# Designing a minibinder against a Dentipellis protein

The target is an AMP-dependent synthetase/ligase domain-containing protein from Dentipellis sp. KUC8613, possibly just one domain of it. Its site consists mostly of strands, bordered by loops.

Target sequence: MSVGDKDNKIAYKLRGIVYFGDVHFTSRIINKKGDVWYHDGMTTKEKCIYEGPFKDIKSIHFAKDRKASILIYSIM

Starting binder, 93 residues: NNLNSNLRVKVTFVSPIPPEANFEDAANLIENILRFILKEIIEEEGEEIDEEEEEEIEKMVRQIMKSVRKQLRKKMEEAKKKEKKKKKKKKKQ

Folding the sequences together gives this model.
């Protein structure tokens, strides 16, 4: 499912979100199957925590009270 | 390289990055996400990534990160300047 800013002629899909809050960055990665993996870069290092299908995520603007700061899209 | 990695991936800054944020932490998270995405783009179902493909992914990450690091540094420097102005206004009160 594509999440674009406005009118995006190229079909970029949201693949990553970097969040910031309480002096820490975290992230979500959306794979091509639509599954969401959460990563706390400072505390989990190599671990990614499965959060379920993207359709079940209530808000991509926040993750555990951290606000989205950087969005990463890819073609396909 | 005939493939332009900047055309395959788009990185957008949508919120201010506060001056207390750690530059390398942000950069490392972005790099990890880029590696995952590029691997998915190159990897076919049931196929392993070989060393040549891994090197290509790292080269693409480095190319994308040149622009990303510049933008990240600029955003953080702008936030530092704004924070200094706020502190000066508080002292005058």
């Amino acid at each position: 499912m594509s999440v674009g800013d406005k009118d995006n002629k190229i079909a970029y899909k949201l693949r990553g979100i970097v969040y910031f809050g309480d002096v820490h960055f975290t992230s979500r990665i959306i794979n091509k199957k639509g599954d969401v993996w959460y990563h706390d870069g400072m505390t989990t290092k190599e671990k990614c925590i499965y959060e379920g299908p993207f359709k079940d995520i209530k808000s991509i603007h926040f993750a555990k009270d951290r606000k989205a700061s950087i969005l990463i899209y890819s073609i396909m | 390289n005939n493939l332009n990695s900047n055309l395959r991936v788009k990185v957008t800054f949508v919120s201010p990055i506060p001056p207390e944020a750690n530059f390398e932490d942000a950069a490392n998270l972005i790099e990890n996400i880029l590696r995952f995405i590029l691997k998915e783009i190159i990897e076919e179902e049931g196929e392993e990534i070989d060393e040549e493909e891994e090197e290509e992914i790292e080269k693409m990450v480095r190319q994308i990160m040149k622009s990303v690091r510049k933008q990240l540094r600029k955003k953080m420097e702008e936030a530092k300047k704004k924070e200094k102005k706020k502190k000066k206004k508080k002292k005058k009160q």

The binder pairs a strand with the target's Ser69–Ile75 stretch and lays a helix across target Phe25, Ile29 and Arg15. All structures and binding changes here are computed predictions, not observations. Each candidate adds substitutions to the parent sequence, the best binder so far.

## Candidate 1

Q: Up, down or flat: how does S15R/L29H affect predicted binding?

A: Up. In the binder's helix, His29 keeps leucine's contacts with target Phe25 and Thr26, reaches Val18, and hydrogen-bonds to Ser27 and the Phe25 backbone. The binder's new loop residue Arg15 lies against target Lys67 despite their like charges. Either substitution could be responsible, and both enter the parent sequence.

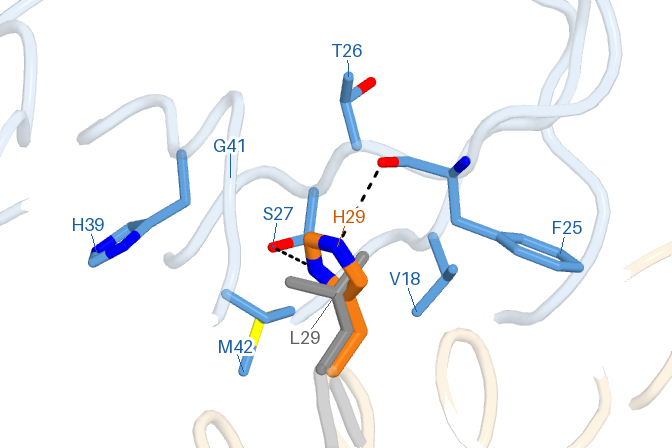
L29H near target Val18, Phe25, Thr26 and Ser27, with the old side chain gray, the new one orange and target residues blue. Throughout, dashed lines are the polar contacts of just the one model drawn; the discussion ignores those that don't recur across predictions.

## Candidate 2

Q: Should I expect N6F/T12K to boost binding?

A: No, expect no change. Binder loop position 6 still finds no lasting partner. Strand position 12 holds target Leu71 through a backbone hydrogen bond, which lysine preserves. The parent sequence stays.

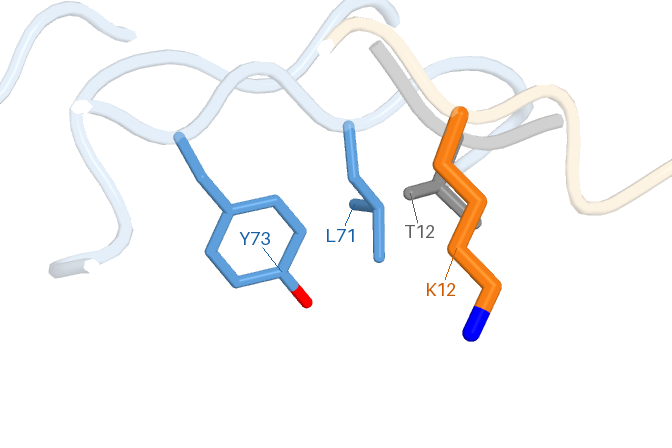
T12K beside target Leu71 and Tyr73.

## Candidate 3

Q: Would N6I/I37E be preferred over the parent sequence?

A: No, neither is predicted to bind better. Binder Ile6 reaches target Met76, while helix residue Glu37 adds a salt bridge to target Arg15 and a hydrogen bond to Ser74. The cost of stripping water from glutamate may offset these gains. Neither substitution is kept.

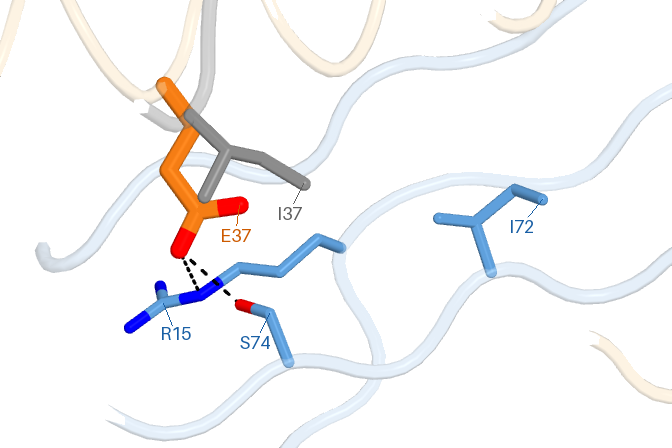
I37E with target Arg15, Ile72 and Ser74.

## Candidate 4

Q: Would V9N/P18I hurt the binder's grip?

A: Yes, predicted binding weakens. Binder Val9 only grazes the target, and Asn9 gains a hydrogen bond to target Ser74. Position 18 touches target Phe20 either way. Contacts leave the decline unexplained, though losing a strand-favoring valine or a loop-stiffening proline could matter. Both substitutions are dropped.

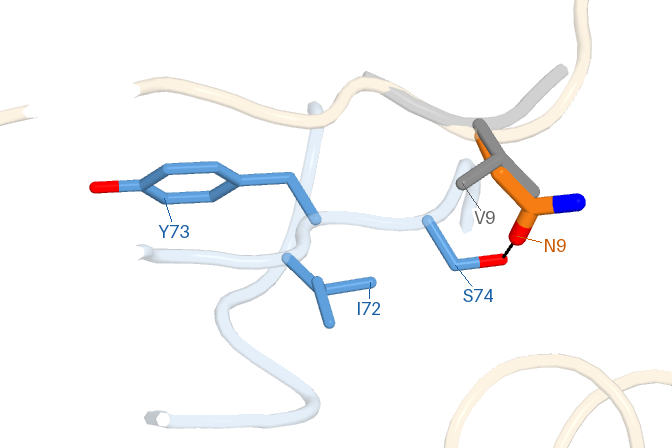
V9N facing target Ile72, Tyr73 and Ser74.

## Candidate 5

Q: Is A21I/H29K/E44I predicted to be beneficial, detrimental or neutral?

A: Detrimental. Binder Ile21 retains target Phe20 and Phe25, but Lys29 loses histidine's hydrogen bonds and brings charge near hydrophobic Val18 and Phe25. Binder Ile44 forfeits a salt bridge to target Lys32. Any of these could contribute, and none is kept.

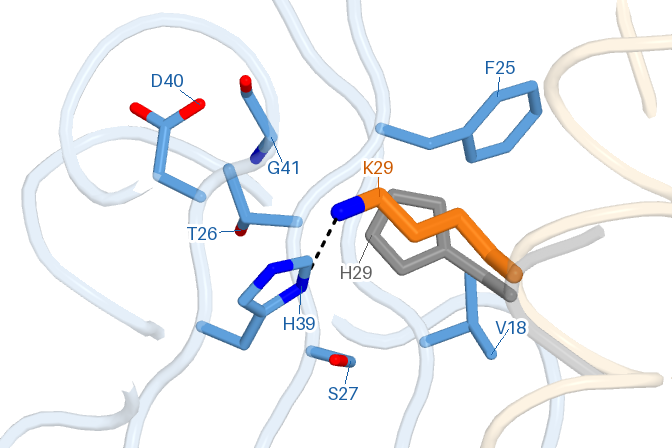
H29K near target Val18, Phe25, Thr26 and Ser27.

## Candidate 6

Q: Does K10F/T12L/N22M send predicted binding up, down or nowhere?

A: Down. Binder Phe10 and Leu12 add side-chain contact with target Tyr73 and Leu71, and Met22 reaches Phe20, Val23 and Phe25. However, binder Ala21 loses both target phenylalanines and Val11 loses target Ile72, suggesting that added bulk displaces existing packing. The parent sequence stands.

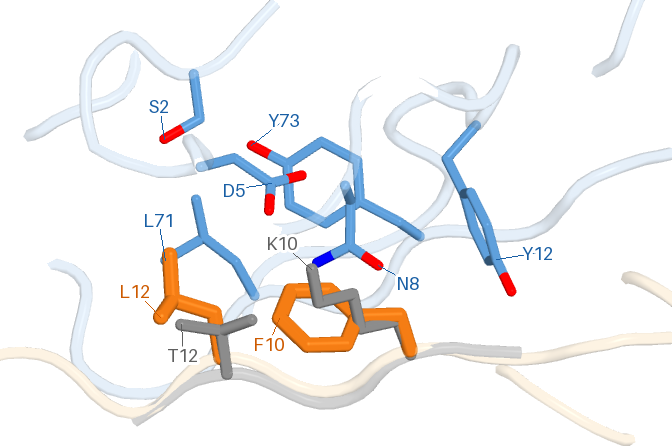
K10F/T12L alongside target Tyr12, Leu71 and Tyr73.

## Candidate 7

Q: Is a boost likely from N6Q/F13L/I41A?

A: No, expect similar binding. In the binder's strand, Leu13 only skims target Ile70, where phenylalanine sat firmly. Binder Gln6 and Ala41 brush target Met76. New contacts from the binder's Leu7 and Arg8 may compensate. Nothing carries forward.

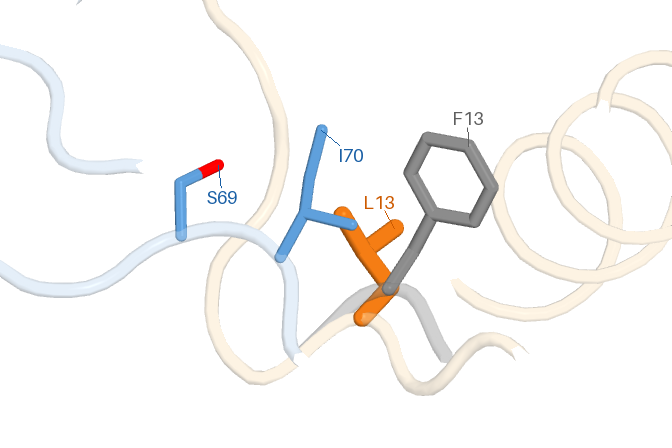
F13L next to target Ser69 and Ile70.

## Candidate 8

Q: Would D25N/A26S/E40I engage the target better than the parent sequence?

A: No, the parent sequence is predicted to bind far better, and it stays. In the binder's helix, Asn25 leaves target Phe25 while Ser26 remains against it. Ile40 trades links to target Arg15, Asn31 and Lys32 for contact with Ile29. The binder shifts, perhaps because two regions of its helix are disturbed together.

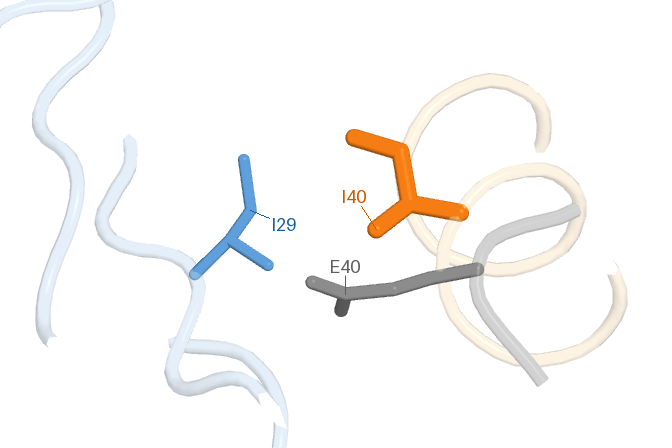
E40I near target Ile29, with the old binder overlaid on the new pose.

## Candidate 9

Q: Would L3Y/H29Y/I33T weaken binding?

A: No, it is expected to hold steady. Binder Tyr29 fills histidine's place and hydrogen-bonds to target Ser27 and Gly41. Binder Thr33 exchanges packing against target Gly16, Ile29 and Ile72 for a hydrogen bond to Thr43, while Tyr3 stays unengaged. Gains and losses may cancel, and none of the three is kept.

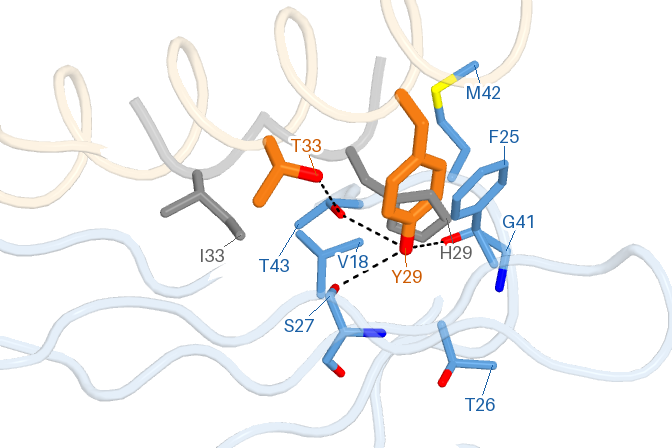
H29Y/I33T with target Phe25, Ser27, Gly41 and Thr43.

## Candidate 10

Q: Which predicted label fits F13Y/A26M: beneficial, detrimental or neutral?

A: Neutral. Binder Tyr13 keeps a ring against target Ile70, and Met26 extends from target Phe25 to Ile70 too. Binder Ile17 loses that same isoleucine, so packing seems merely redistributed. The parent sequence is unchanged.

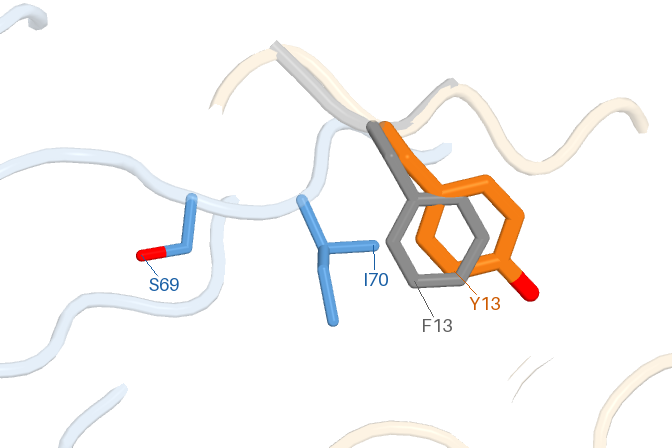
F13Y beside target Ser69 and Ile70.

## Candidate 11

Q: Up, down or flat: what is predicted for A27V/H29L/I37T?

A: Flat. Binder Val27 makes no lasting contact, and Thr37 still meets target Arg15. Binder Leu29 covers histidine's patch without its hydrogen bonds, so these appear dispensable, and S15R may have contributed to the first candidate's gain. The parent sequence remains.

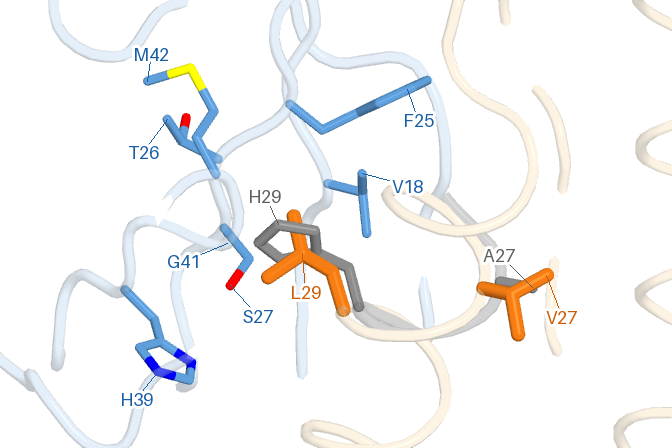
H29L/A27V, shown with target Val18, Phe25, Thr26 and Ser27.

## Candidate 12

Q: Should N32D/F36E/I41F improve binding?

A: No, the prediction is level. Along the binder's helix, Glu36 keeps phenylalanine's contact with target Ile29 but loses Asn31. Asp32 remains marginal and Phe41 unengaged. A ring at position 36 appears optional here. These substitutions are set aside.

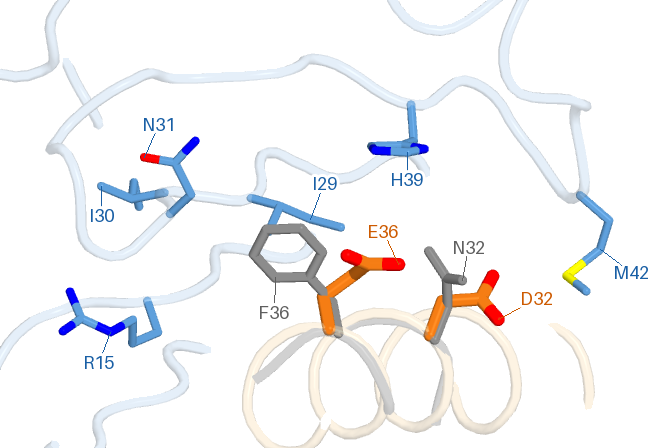
F36E/N32D near target Ile29, Asn31 and His39.

## Candidate 13

Q: Would K10F/A21S/I37N be favored over the parent sequence?

A: No, their predicted binding is alike, so the parent sequence stays. Binder Phe10 again adds target Tyr73, Ser21 keeps Phe20 and Phe25, and Asn37 stays against Arg15, although binder Glu40 loses its salt bridge. K10F alone therefore seems an unlikely cause of the sixth candidate's decline.

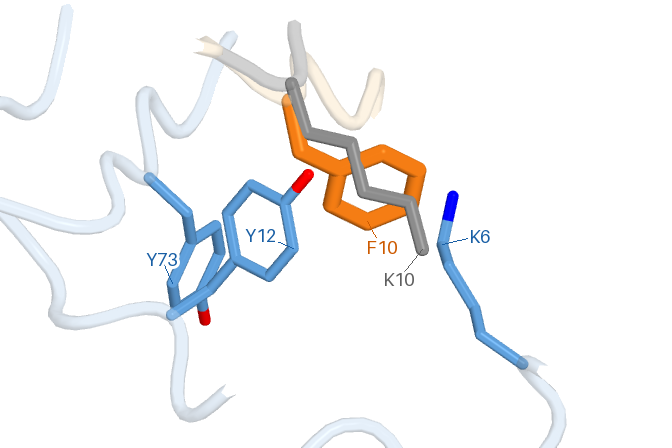
K10F with target Tyr12 and Tyr73.

## Candidate 14

Q: Would N6D/E40Q loosen the binder's hold?

A: No, modelled binding holds. Binder Asp6 stays free. Gln40 gives up the salt bridge to target Arg15 but still touches Asn31 and hydrogen-bonds to the Lys32 backbone. Losing that charge alone probably does not explain the eighth candidate's large drop. Neither substitution is adopted.

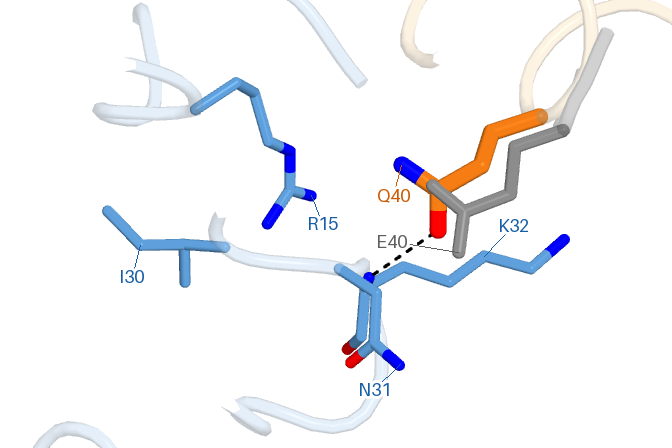
E40Q beside target Arg15, Asn31 and Lys32.

## Candidate 15

Q: Beneficial, detrimental or neutral: how is K10I/V14I predicted to fare?

A: Neutral. Binder Ile10 and Ile14 add contacts with target Met1 and Ala68, respectively, and preserve backbone bonds to Tyr73 and Ser69. That pairing seems to matter more than extra bulk. The parent sequence continues.

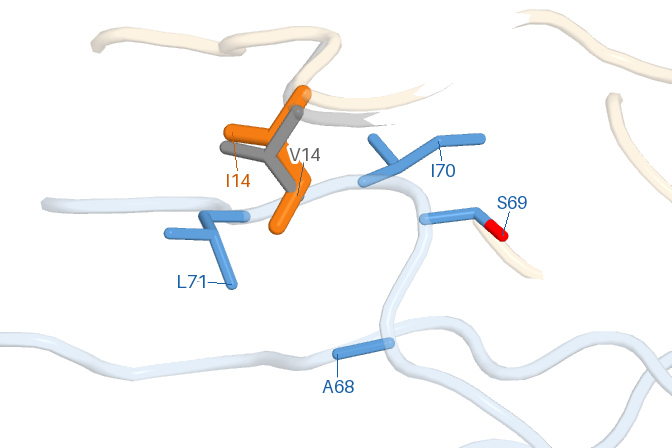
V14I against target Ala68, Ser69 and Leu71.

## Candidate 16

Q: Up, down or flat: where does R8L/E20N/E45I take predicted binding?

A: Up. Binder loop residue Leu8 keeps arginine's backbone bond and contact with target Ile75, a hydrophobic neighbor that may suit leucine better. Binder Asn20 still only grazes target Val23, and Ile45 has no lasting partner. Binder Glu44 newly meets target Met76, but contacts do not clearly explain the gain. All three substitutions are kept.

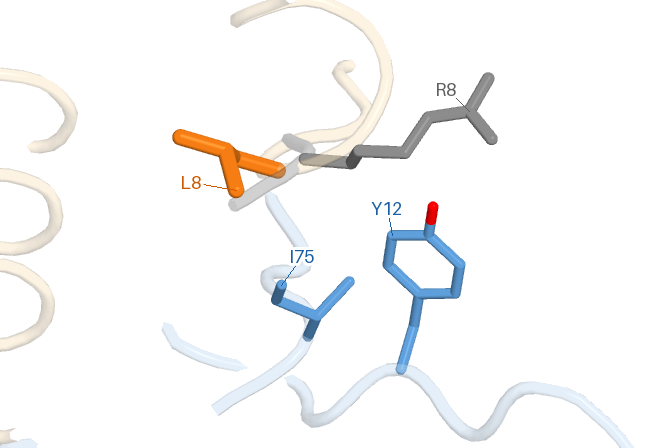
R8L near target Tyr12 and Ile75.

## What this target wants from a binder

The best design carries R8L/S15R/E20N/L29H/E45I. It is predicted to bind better than the start, with a confidently modelled interface.

Final sequence: NNLNSNLLVKVTFVRPIPPNANFEDAANHIENILRFILKEIIEEIGEEIDEEEEEEIEKMVRQIMKSVRKQLRKKMEEAKKKEKKKKKKKKKQ

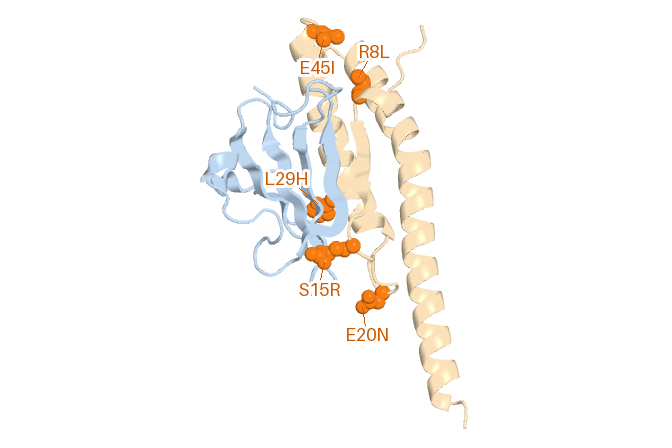
The final complex, with the target pale blue, the binder pale orange and side chains that differ from the start as orange spheres.

The predictions favor intact backbone pairing from binder positions 8, 10, 12 and 14 to target Ile75, Tyr73, Leu71 and Ser69. Binder Val11, Phe13, Ile30 and Ile33 supply hydrophobic cover for target Ile70 and Ile72. Leu8 and Arg15 belong to improved candidates, though neither is tested alone.

Around target Phe20 and Phe25, the predictions favor keeping binder Pro18, Asp25 and a small residue at 21. Position 29 accepts histidine, tyrosine or leucine, all uncharged or mostly so. Farther along the helix, they favor glutamate or glutamine at 40, near target Asn31 and Lys32, and keeping Glu44 for its salt bridge to Lys32.

The combinations to avoid bring asparagine to binder position 9 with loss of Pro18, lysine to 29 with loss of Glu44, or added bulk to 21 or 22. Above all, avoid D25N/A26S/E40I. These warnings come from grouped substitutions, so individual blame remains uncertain.